# Tuning a nanobody against a HicB antitoxin

The target is a type II toxin-antitoxin system HicB family antitoxin from unclassified Quinella.

Target sequence: MKYVYPAIFRKDKEMKDTWCVEFPDVAGAATYGYSLYEALEMAEDALNGIMVMWEDFKAGKSNLPMNNRIVEPTPIEQVKAEPDEFSTSAFVTLIKADTDAYRKLYLNND

Starting nanobody, numbered sequentially along the chain: QVQLVESGGGLVQAGGSLRLSCAASGALRSLAYVTWFRQAPGKEREFVAAVRIYSGITTYLPSVKGRFTISRDNAKNTVYLQMSSLKPEDTAVYYCGGSEGFTSPRGGRADYWGQGTQVTVSS

Co-folded model of the target and the binder:
Amino acid sequence: MKYVYPAIFRKDKEMKDTWCVEFPDVAGAATYGYSLYEALEMAEDALNGIMVMWEDFKAGKSNLPMNNRIVEPTPIEQVKAEPDEFSTSAFVTLIKADTDAYRKLYLNND
Amino acid sequence: QVQLVESGGGLVQAGGSLRLSCAASGALRSLAYVTWFRQAPGKEREFVAAVRIYSGITTYLPSVKGRFTISRDNAKNTVYLQMSSLKPEDTAVYYCGGSEGFTSPRGGRADYWGQGTQVTVSS
């Protein structure tokens, strides 16, 4: 399936070029990178991975507990991105996922 | 509900190599990430490396990149940390942590923790 979710990127105050990423609507997809480019790659991977776990849980294909809350995407214009106590700046962007492509690429080789 | 057990620590000469293992009691695919952390005496716990269980994509602390390799074997429910070109400053207790979806570069946050394994690098 294809998904688009807003993500909040926060630049770490102390760690050089480090960005922390969270998804207000997808608990458990939080991640980070040691550059903005890496943080974007990690955000895409995290969203795909969590959505795969969620799809399998909903379909009864997994007995694993799914403790993370996943809801419909909040419209990007309604997401407020503010620095927290550990960051100097924040912004919002959209991250897309394609779980069918992700499964084909990564999970068929296990 | 996943138990993690580290092994493979020990005493090694500088420039040497060690392979740490993190064995999970349940399926690794119940976790989104497995992370190695380390803690030297009197210091804060430090992120070392992480692997994303589904994609196999890895992230490294810059100071260990090129020397350490994290990997996973989903069939064996085990994550490895191959350490090479070891330095005395790599001396620490190494912990693996499992997370259902959150990994932080700050402090040792994980949903499940191992007991730790000592790595000592002598000069």

All structures and outcomes here are computed predictions, so experiments might show something different.

## Candidate 1: E100R

The first substitution reverses the charge of the binder's Glu100, in the CDR3 loop. The starting design has no reliable placement on the target, so the glutamate's contacts are unknown.

Under E100R, the interface is predicted to become stronger. Arg100 forms a hydrogen bond to the backbone of target Pro65. Arginine can donate a hydrogen bond to a backbone carbonyl, which a charged glutamate cannot, and that may help the loop settle. This design becomes the baseline, the best so far and the one on which new substitutions are made.

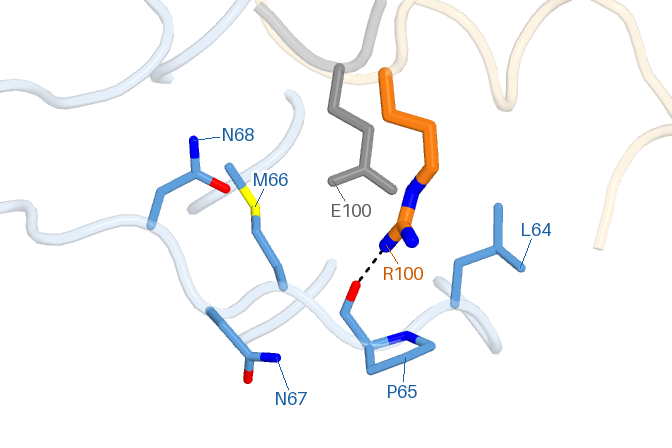
E100R with target residues Leu64 through Asn68, showing the old side chain in gray, the new one in orange and the target in blue. These views use one predicted model apiece and draw its polar contacts as dashes; the text goes by what most predictions agree on, which may be fewer bonds.

## Candidate 2: T59M and R106L

Two binder residues change together. Thr59, in CDR2, only grazes target Tyr32, Tyr34, Glu38 and Met42, while Arg106, in CDR3, forms a salt bridge with target Asp12.

The prediction places this pair below the baseline, and the binder no longer has a convincing pose. Leucine cannot keep the salt bridge, which is a plausible cause, but its effect cannot be separated from that of the methionine. Neither substitution is kept.

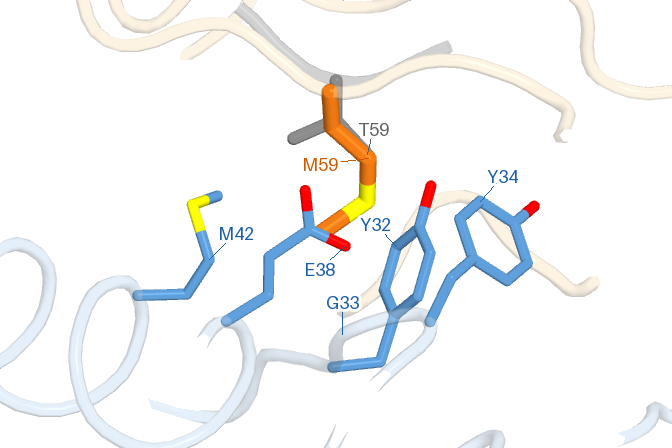
T59M with target Tyr32, Tyr34, Glu38 and Met42.

## Candidate 3: I57F

The binder's Ile57, in CDR2, rests against Met42 and Asp45 on a target helix. Phenylalanine keeps the position hydrophobic and adds a ring.

The I57F change is expected to hurt binding. No trustworthy pose emerges, so there are no new contacts to interpret. The ring may fit the helix surface less well than the compact isoleucine, which stays.

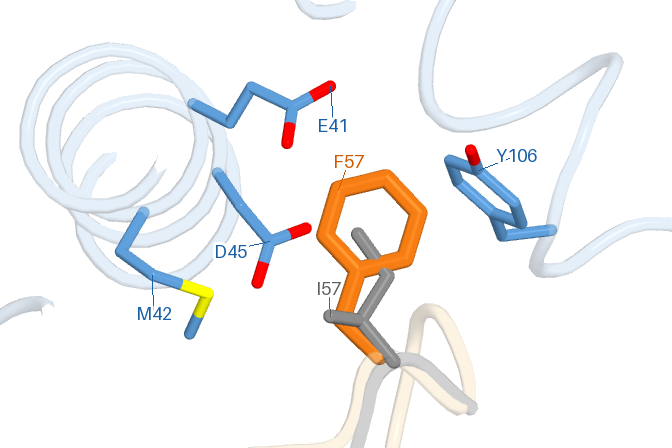
I57F with target Glu41, Met42, Asp45 and Tyr106.

## Candidate 4: R106F

This time the binder's Arg106, the salt bridge partner of target Asp12, changes alone and becomes phenylalanine.

With R106F, the modelled interface becomes weaker, and the binder's placement turns uncertain. An uncharged ring cannot replace arginine's attraction to aspartate, so the result suggests that this charge pair matters. The baseline keeps Arg106.

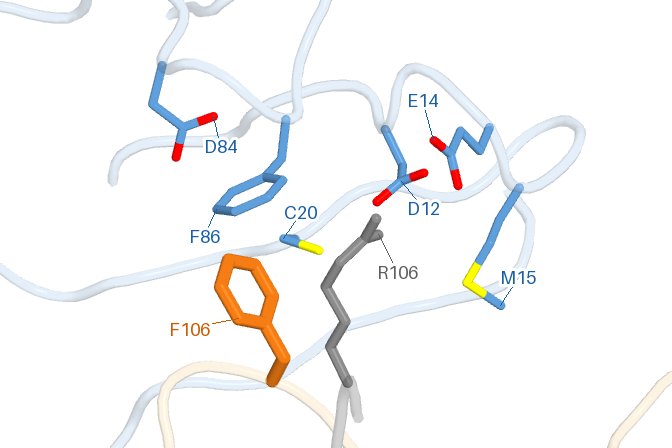
R106F laid onto the earlier design's pose, with target Asp12, Glu14, Met15 and Phe86.

## Candidate 5: F102Y

The binder's Phe102, in CDR3, touches target Ala46 and makes a backbone-to-backbone hydrogen bond with target Gly28. Tyrosine adds a hydroxyl to its ring.

Computed scoring puts F102Y far above the baseline. The binder's new Tyr102 keeps both contacts and also packs against target Ala29, Gly49 and Ile50. Elsewhere, binder Arg29 gains a hydrogen bond to the backbone of target Tyr106, while binder Ser30 loses contact with target Leu64.

Alanine and glycine leave room for a ring to lie close to a helix, and tyrosine seems to fill that room better. No hydrogen bond appears for the hydroxyl itself. The baseline now carries E100R and F102Y.

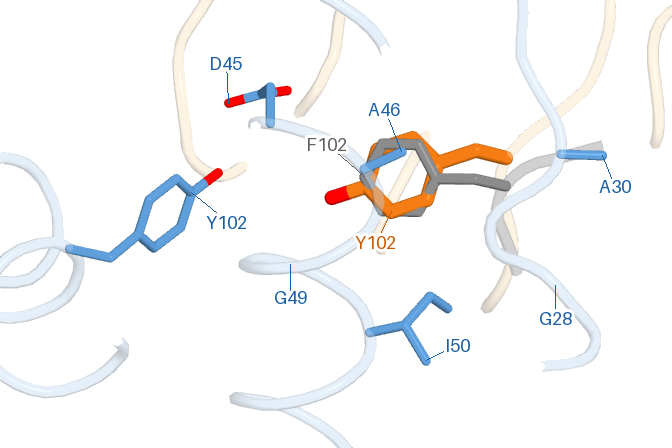
F102Y in the binder, with target Gly28, Ala46, Gly49 and Ile50.

## Candidate 6: R52H

Histidine replaces the binder's Arg52, in CDR2. The arginine forms a salt bridge with target Asp45, hydrogen bonds to target Thr31 and the backbone of target Met42, and also packs against that methionine.

The R52H change is predicted to hurt binding badly, leaving no dependable pose. Histidine is shorter and usually neutral, so it probably cannot reach these partners together or balance the aspartate's charge. Arg52 stays.

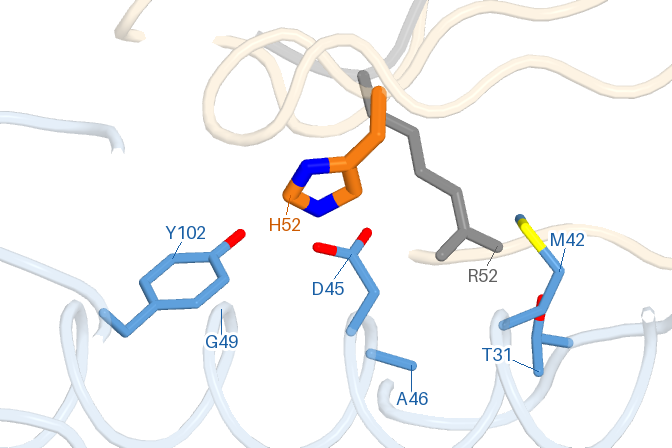
R52H with target Thr31, Met42 and Asp45.

## Candidate 7: R106Y

In the current baseline, binder Arg106 lies against target Met15 as well as pairing with Asp12. Tyrosine offers a ring with a polar tip.

Under R106Y, the interface is expected to become much weaker. The new tyrosine packs against target Tyr32 and Tyr34 instead of the old partners. Binder Arg29 also loses its hydrogen bond to target Tyr106, and binder Arg100 leaves target Met53. Aromatic packing apparently does not make up for these losses. Every uncharged replacement so far points to the value of the salt bridge, and Arg106 remains.

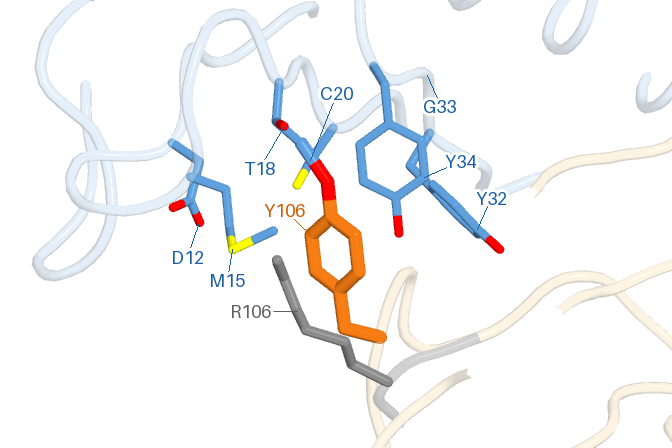
R106Y in the binder, with target Asp12, Met15, Tyr32 and Tyr34.

## Candidate 8: I57L

Leucine has the same size as the binder's Ile57 but branches one carbon farther out. The substitution reshapes the side chain facing target Met42 and Asp45.

I57L ranks below the baseline in the prediction. Leu57 keeps both contacts and adds target Glu41, but binder Arg100 loses its packing against target Met53. The local contacts do not explain the drop. Taken with I57F, the result hints that isoleucine's particular shape helps seat the binder, and the baseline is unchanged.

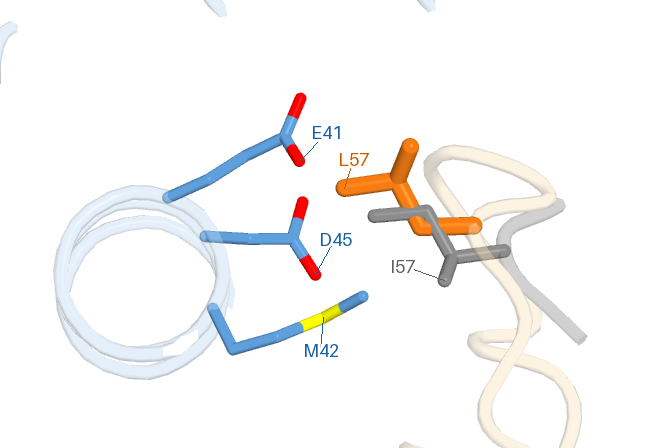
I57L with target Glu41, Met42 and Asp45.

## Candidate 9: R100V

The binder's Arg100 now lies against target Met53 and Leu64. Valine offers these hydrophobic residues a short, nonpolar side chain.

The R100V change hurts predicted binding. Val100 only brushes target Ile50, Met53 and Asn68. Binder Ser30 regains target Leu64, but binder Arg29 loses its hydrogen bond to target Tyr106. In this setting, valine seems to fall short of a patch that arginine's long carbon chain can reach. The baseline holds.

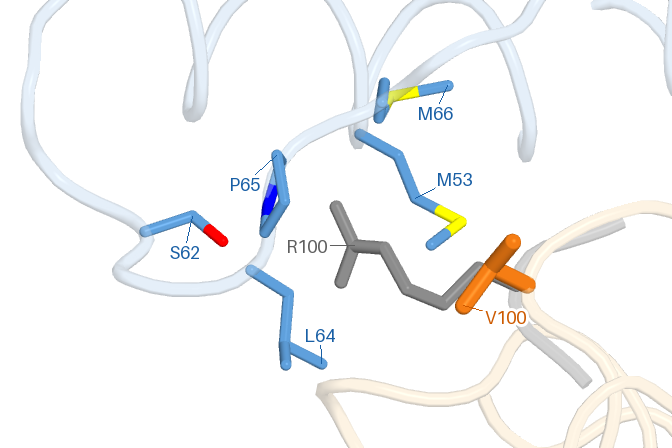
R100V with target Met53, Leu64 and Pro65.

## Candidate 10: Y54L

The binder's Tyr54, in CDR2, nestles among the target's helical residues Gly49, Val52, Tyr102 and Leu107. Leucine is a smaller hydrophobic replacement with no ring.

With Y54L, the computed interface becomes much weaker. Leu54 retains only target Leu107. Binder Arg29 also loses target Tyr106 and Leu107, and binder Arg100 loses target Met53. A broad ring probably spans this patch in a way that leucine cannot, steadying other contacts as it does. Tyr54 is kept.

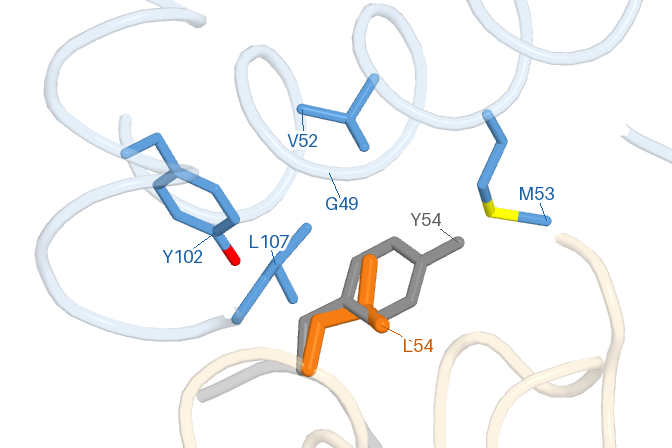
Y54L with target Gly49, Val52, Tyr102 and Leu107.

## Candidate 11: R100H

Histidine puts a compact polar ring in place of binder Arg100, where it meets target Met53 and Leu64.

Modelling places R100H below the baseline. His100 makes only glancing contact with target Ile50, Met53, Leu64 and Asn68. Binder Ser30 picks up target Leu64, while binder Arg29 lets go of target Tyr106 and Leu107. As in candidate 9, looser packing at position 100 is a likely contributor, and the substitution is dropped.

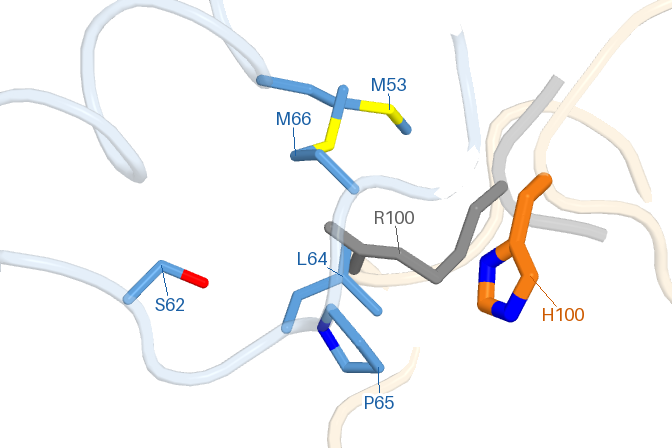
R100H with target Met53, Leu64 and Pro65.

## Candidate 12: I57L and R100V

Two substitutions already tried separately now come together. In the baseline, binder Ile57 touches target Met42 and Asp45, and binder Arg100 touches target Met53 and Leu64.

The combined change is predicted to hurt binding severely. Leu57 keeps the isoleucine's partners, but Val100 again only skims the target. Binder Ser30 gains target Leu64, and binder Phe47 gains target Tyr32 and Tyr34. Meanwhile, binder Arg29 loses its hydrogen bond to target Tyr106, and binder Tyr102 loses target Gly49. The two individual penalties appear to accumulate despite the new contacts, so the pair is not carried forward.

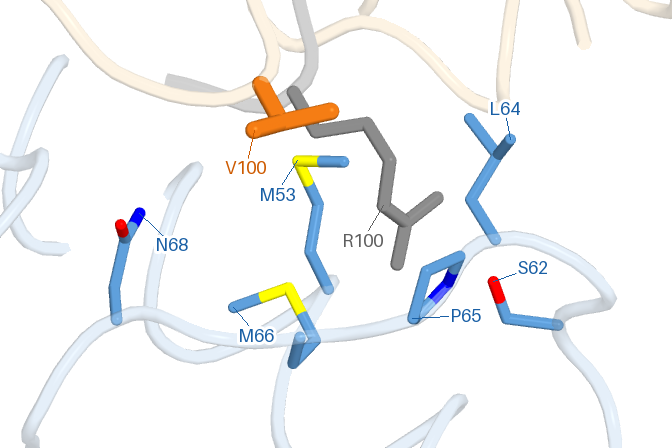
R100V in the I57L and R100V candidate, with target Met53, Leu64 and Asn68.

## Candidate 13: Y54D

Aspartate replaces binder Tyr54, putting a small, negatively charged group where the ring meets target Gly49, Val52, Tyr102 and Leu107.

Under Y54D, the interface is predicted to become far weaker, and the binder cannot be placed with confidence. Aspartate probably gives up the ring's packing while adding a charge that is costly to bury in a mostly nonpolar patch. Tyr54 stays.

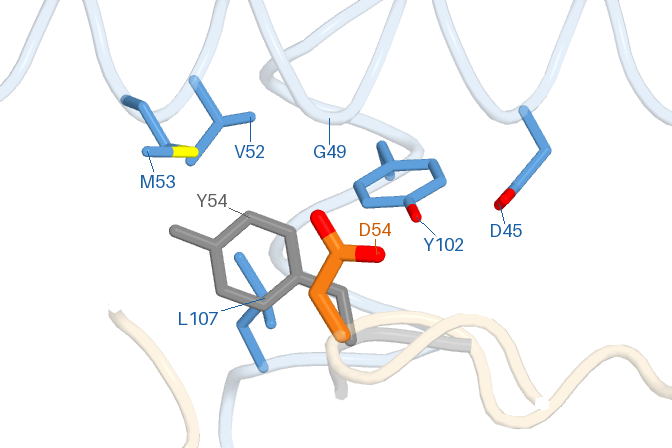
Y54D with target Gly49, Val52, Tyr102 and Leu107.

## Candidate 14: T103V and S104L

Two small polar residues in the binder's CDR3 become hydrophobic. Thr103 shares a backbone-to-backbone hydrogen bond with target Ala30, and Ser104 sits against target Tyr32.

Computed scoring puts the pair far below the baseline, with no reliable pose. Leucine may crowd target Tyr32, or losing the hydroxyls may alter the loop's shape. Neither substitution can be singled out, and both are dropped.

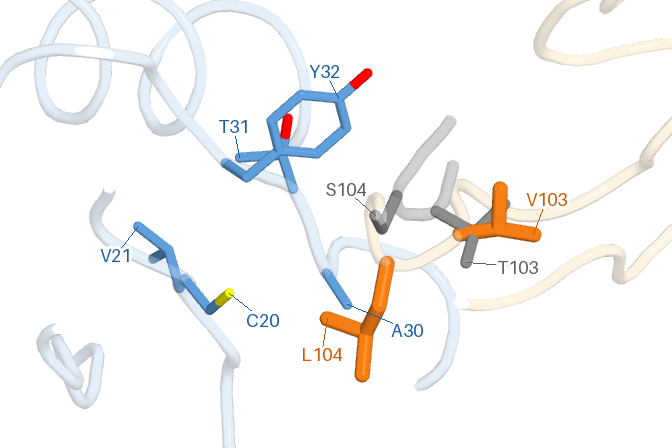
T103V and S104L with target Cys20, Ala30, Thr31 and Tyr32.

## Candidate 15: Y102I

Isoleucine replaces the binder's Tyr102, which packs against target Ala29, Ala46, Gly49 and Ile50 and bonds through its backbone to target Gly28.

The Y102I change is expected to hurt binding greatly, and no clear pose remains. Both phenylalanine and tyrosine can support a pose here, which suggests that the site suits a flat ring better than a shorter, branched side chain. The binder keeps Tyr102.

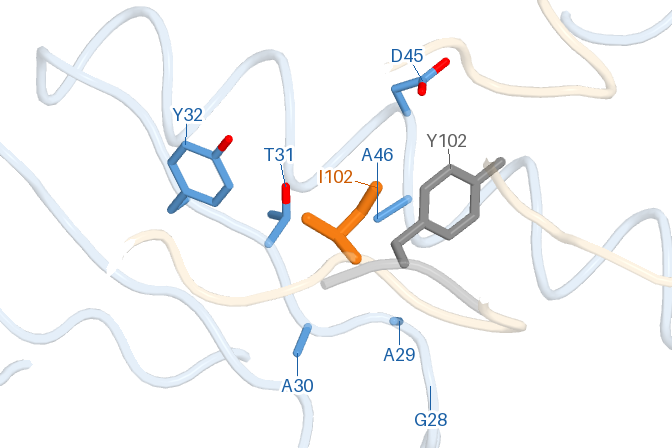
Y102I in the binder, with target Gly28, Ala29, Ala30 and Ala46.

## Candidate 16: Y33E and R100V

The binder's Tyr33, in CDR1, has no consistent contact with the target and becomes glutamate. At the same time, valine replaces binder Arg100, which rests on target Met53 and Leu64.

With Y33E and R100V, the predicted interface becomes stronger. Val100 now packs against both Met53 and Leu64, and its backbone hydrogen bonds to target Asn68. Binder Ser30 and Tyr112 also gain contact with target Leu64, although binder Thr103 loses its backbone bond to target Ala30.

R100V alone ranks below this same baseline, so Y33E makes the difference when valine is present. Yet Glu33 has no consistent target contact either, and the contacts do not reveal how it acts. It may shift CDR3 so that the shorter valine can reach the target. Y33E is not tested alone, and both substitutions are kept.

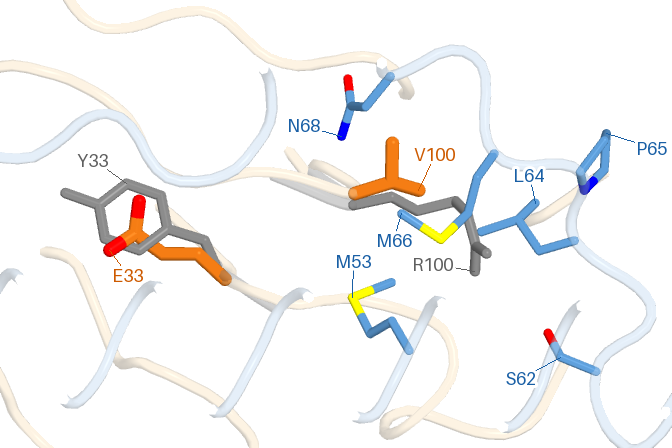
R100V and Y33E with target Met53, Leu64, Pro65 and Asn68.

## The final design

The best design overall is candidate 16, which is predicted to bind far better than the starting nanobody. It differs from the start by Y33E, E100V and F102Y.

Final sequence: QVQLVESGGGLVQAGGSLRLSCAASGALRSLAEVTWFRQAPGKEREFVAAVRIYSGITTYLPSVKGRFTISRDNAKNTVYLQMSSLKPEDTAVYYCGGSVGYTSPRGGRADYWGQGTQVTVSS

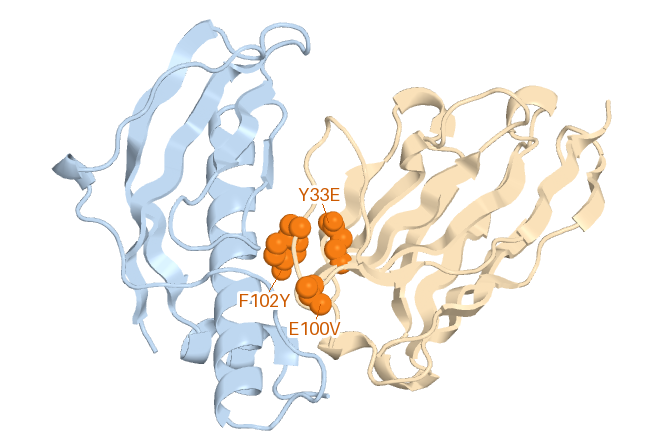
The whole final complex, with the target in pale blue, the binder in pale orange and the side chains that differ from the start as orange spheres.

## What this target wants from a binder

The predictions favor aromatic rings at binder positions 54 and 102, with tyrosine the best residue tried at each. In the final design, binder Tyr54 covers target Gly49, Val52, Met53, Tyr102 and Leu107. Binder Tyr102 lies against target Ala46 and Ile50 while its backbone bonds to Gly28.

They also favor arginines facing the target's aspartates. Binder Arg52 pairs with target Asp45, and binder Arg106 with target Asp12. Binder Arg29 pairs with target Asp110, though no substitution tests that pairing.

The hydrophobic contacts appear to depend on fit. Isoleucine is preferred at binder position 57, against target Met42. Position 100 does best when it packs against target Met53 and Leu64, as arginine does, or as valine does when Glu33 is present. Binder Val2, Ser30 and Tyr112 gather around that same leucine.

The predictions argue against removing the rings at binder positions 54 and 102, replacing the arginines at 52 and 106, reshaping Ile57, or making 103 and 104 hydrophobic together. They also discourage shortening Arg100 on its own, since valine pays off here only alongside Y33E.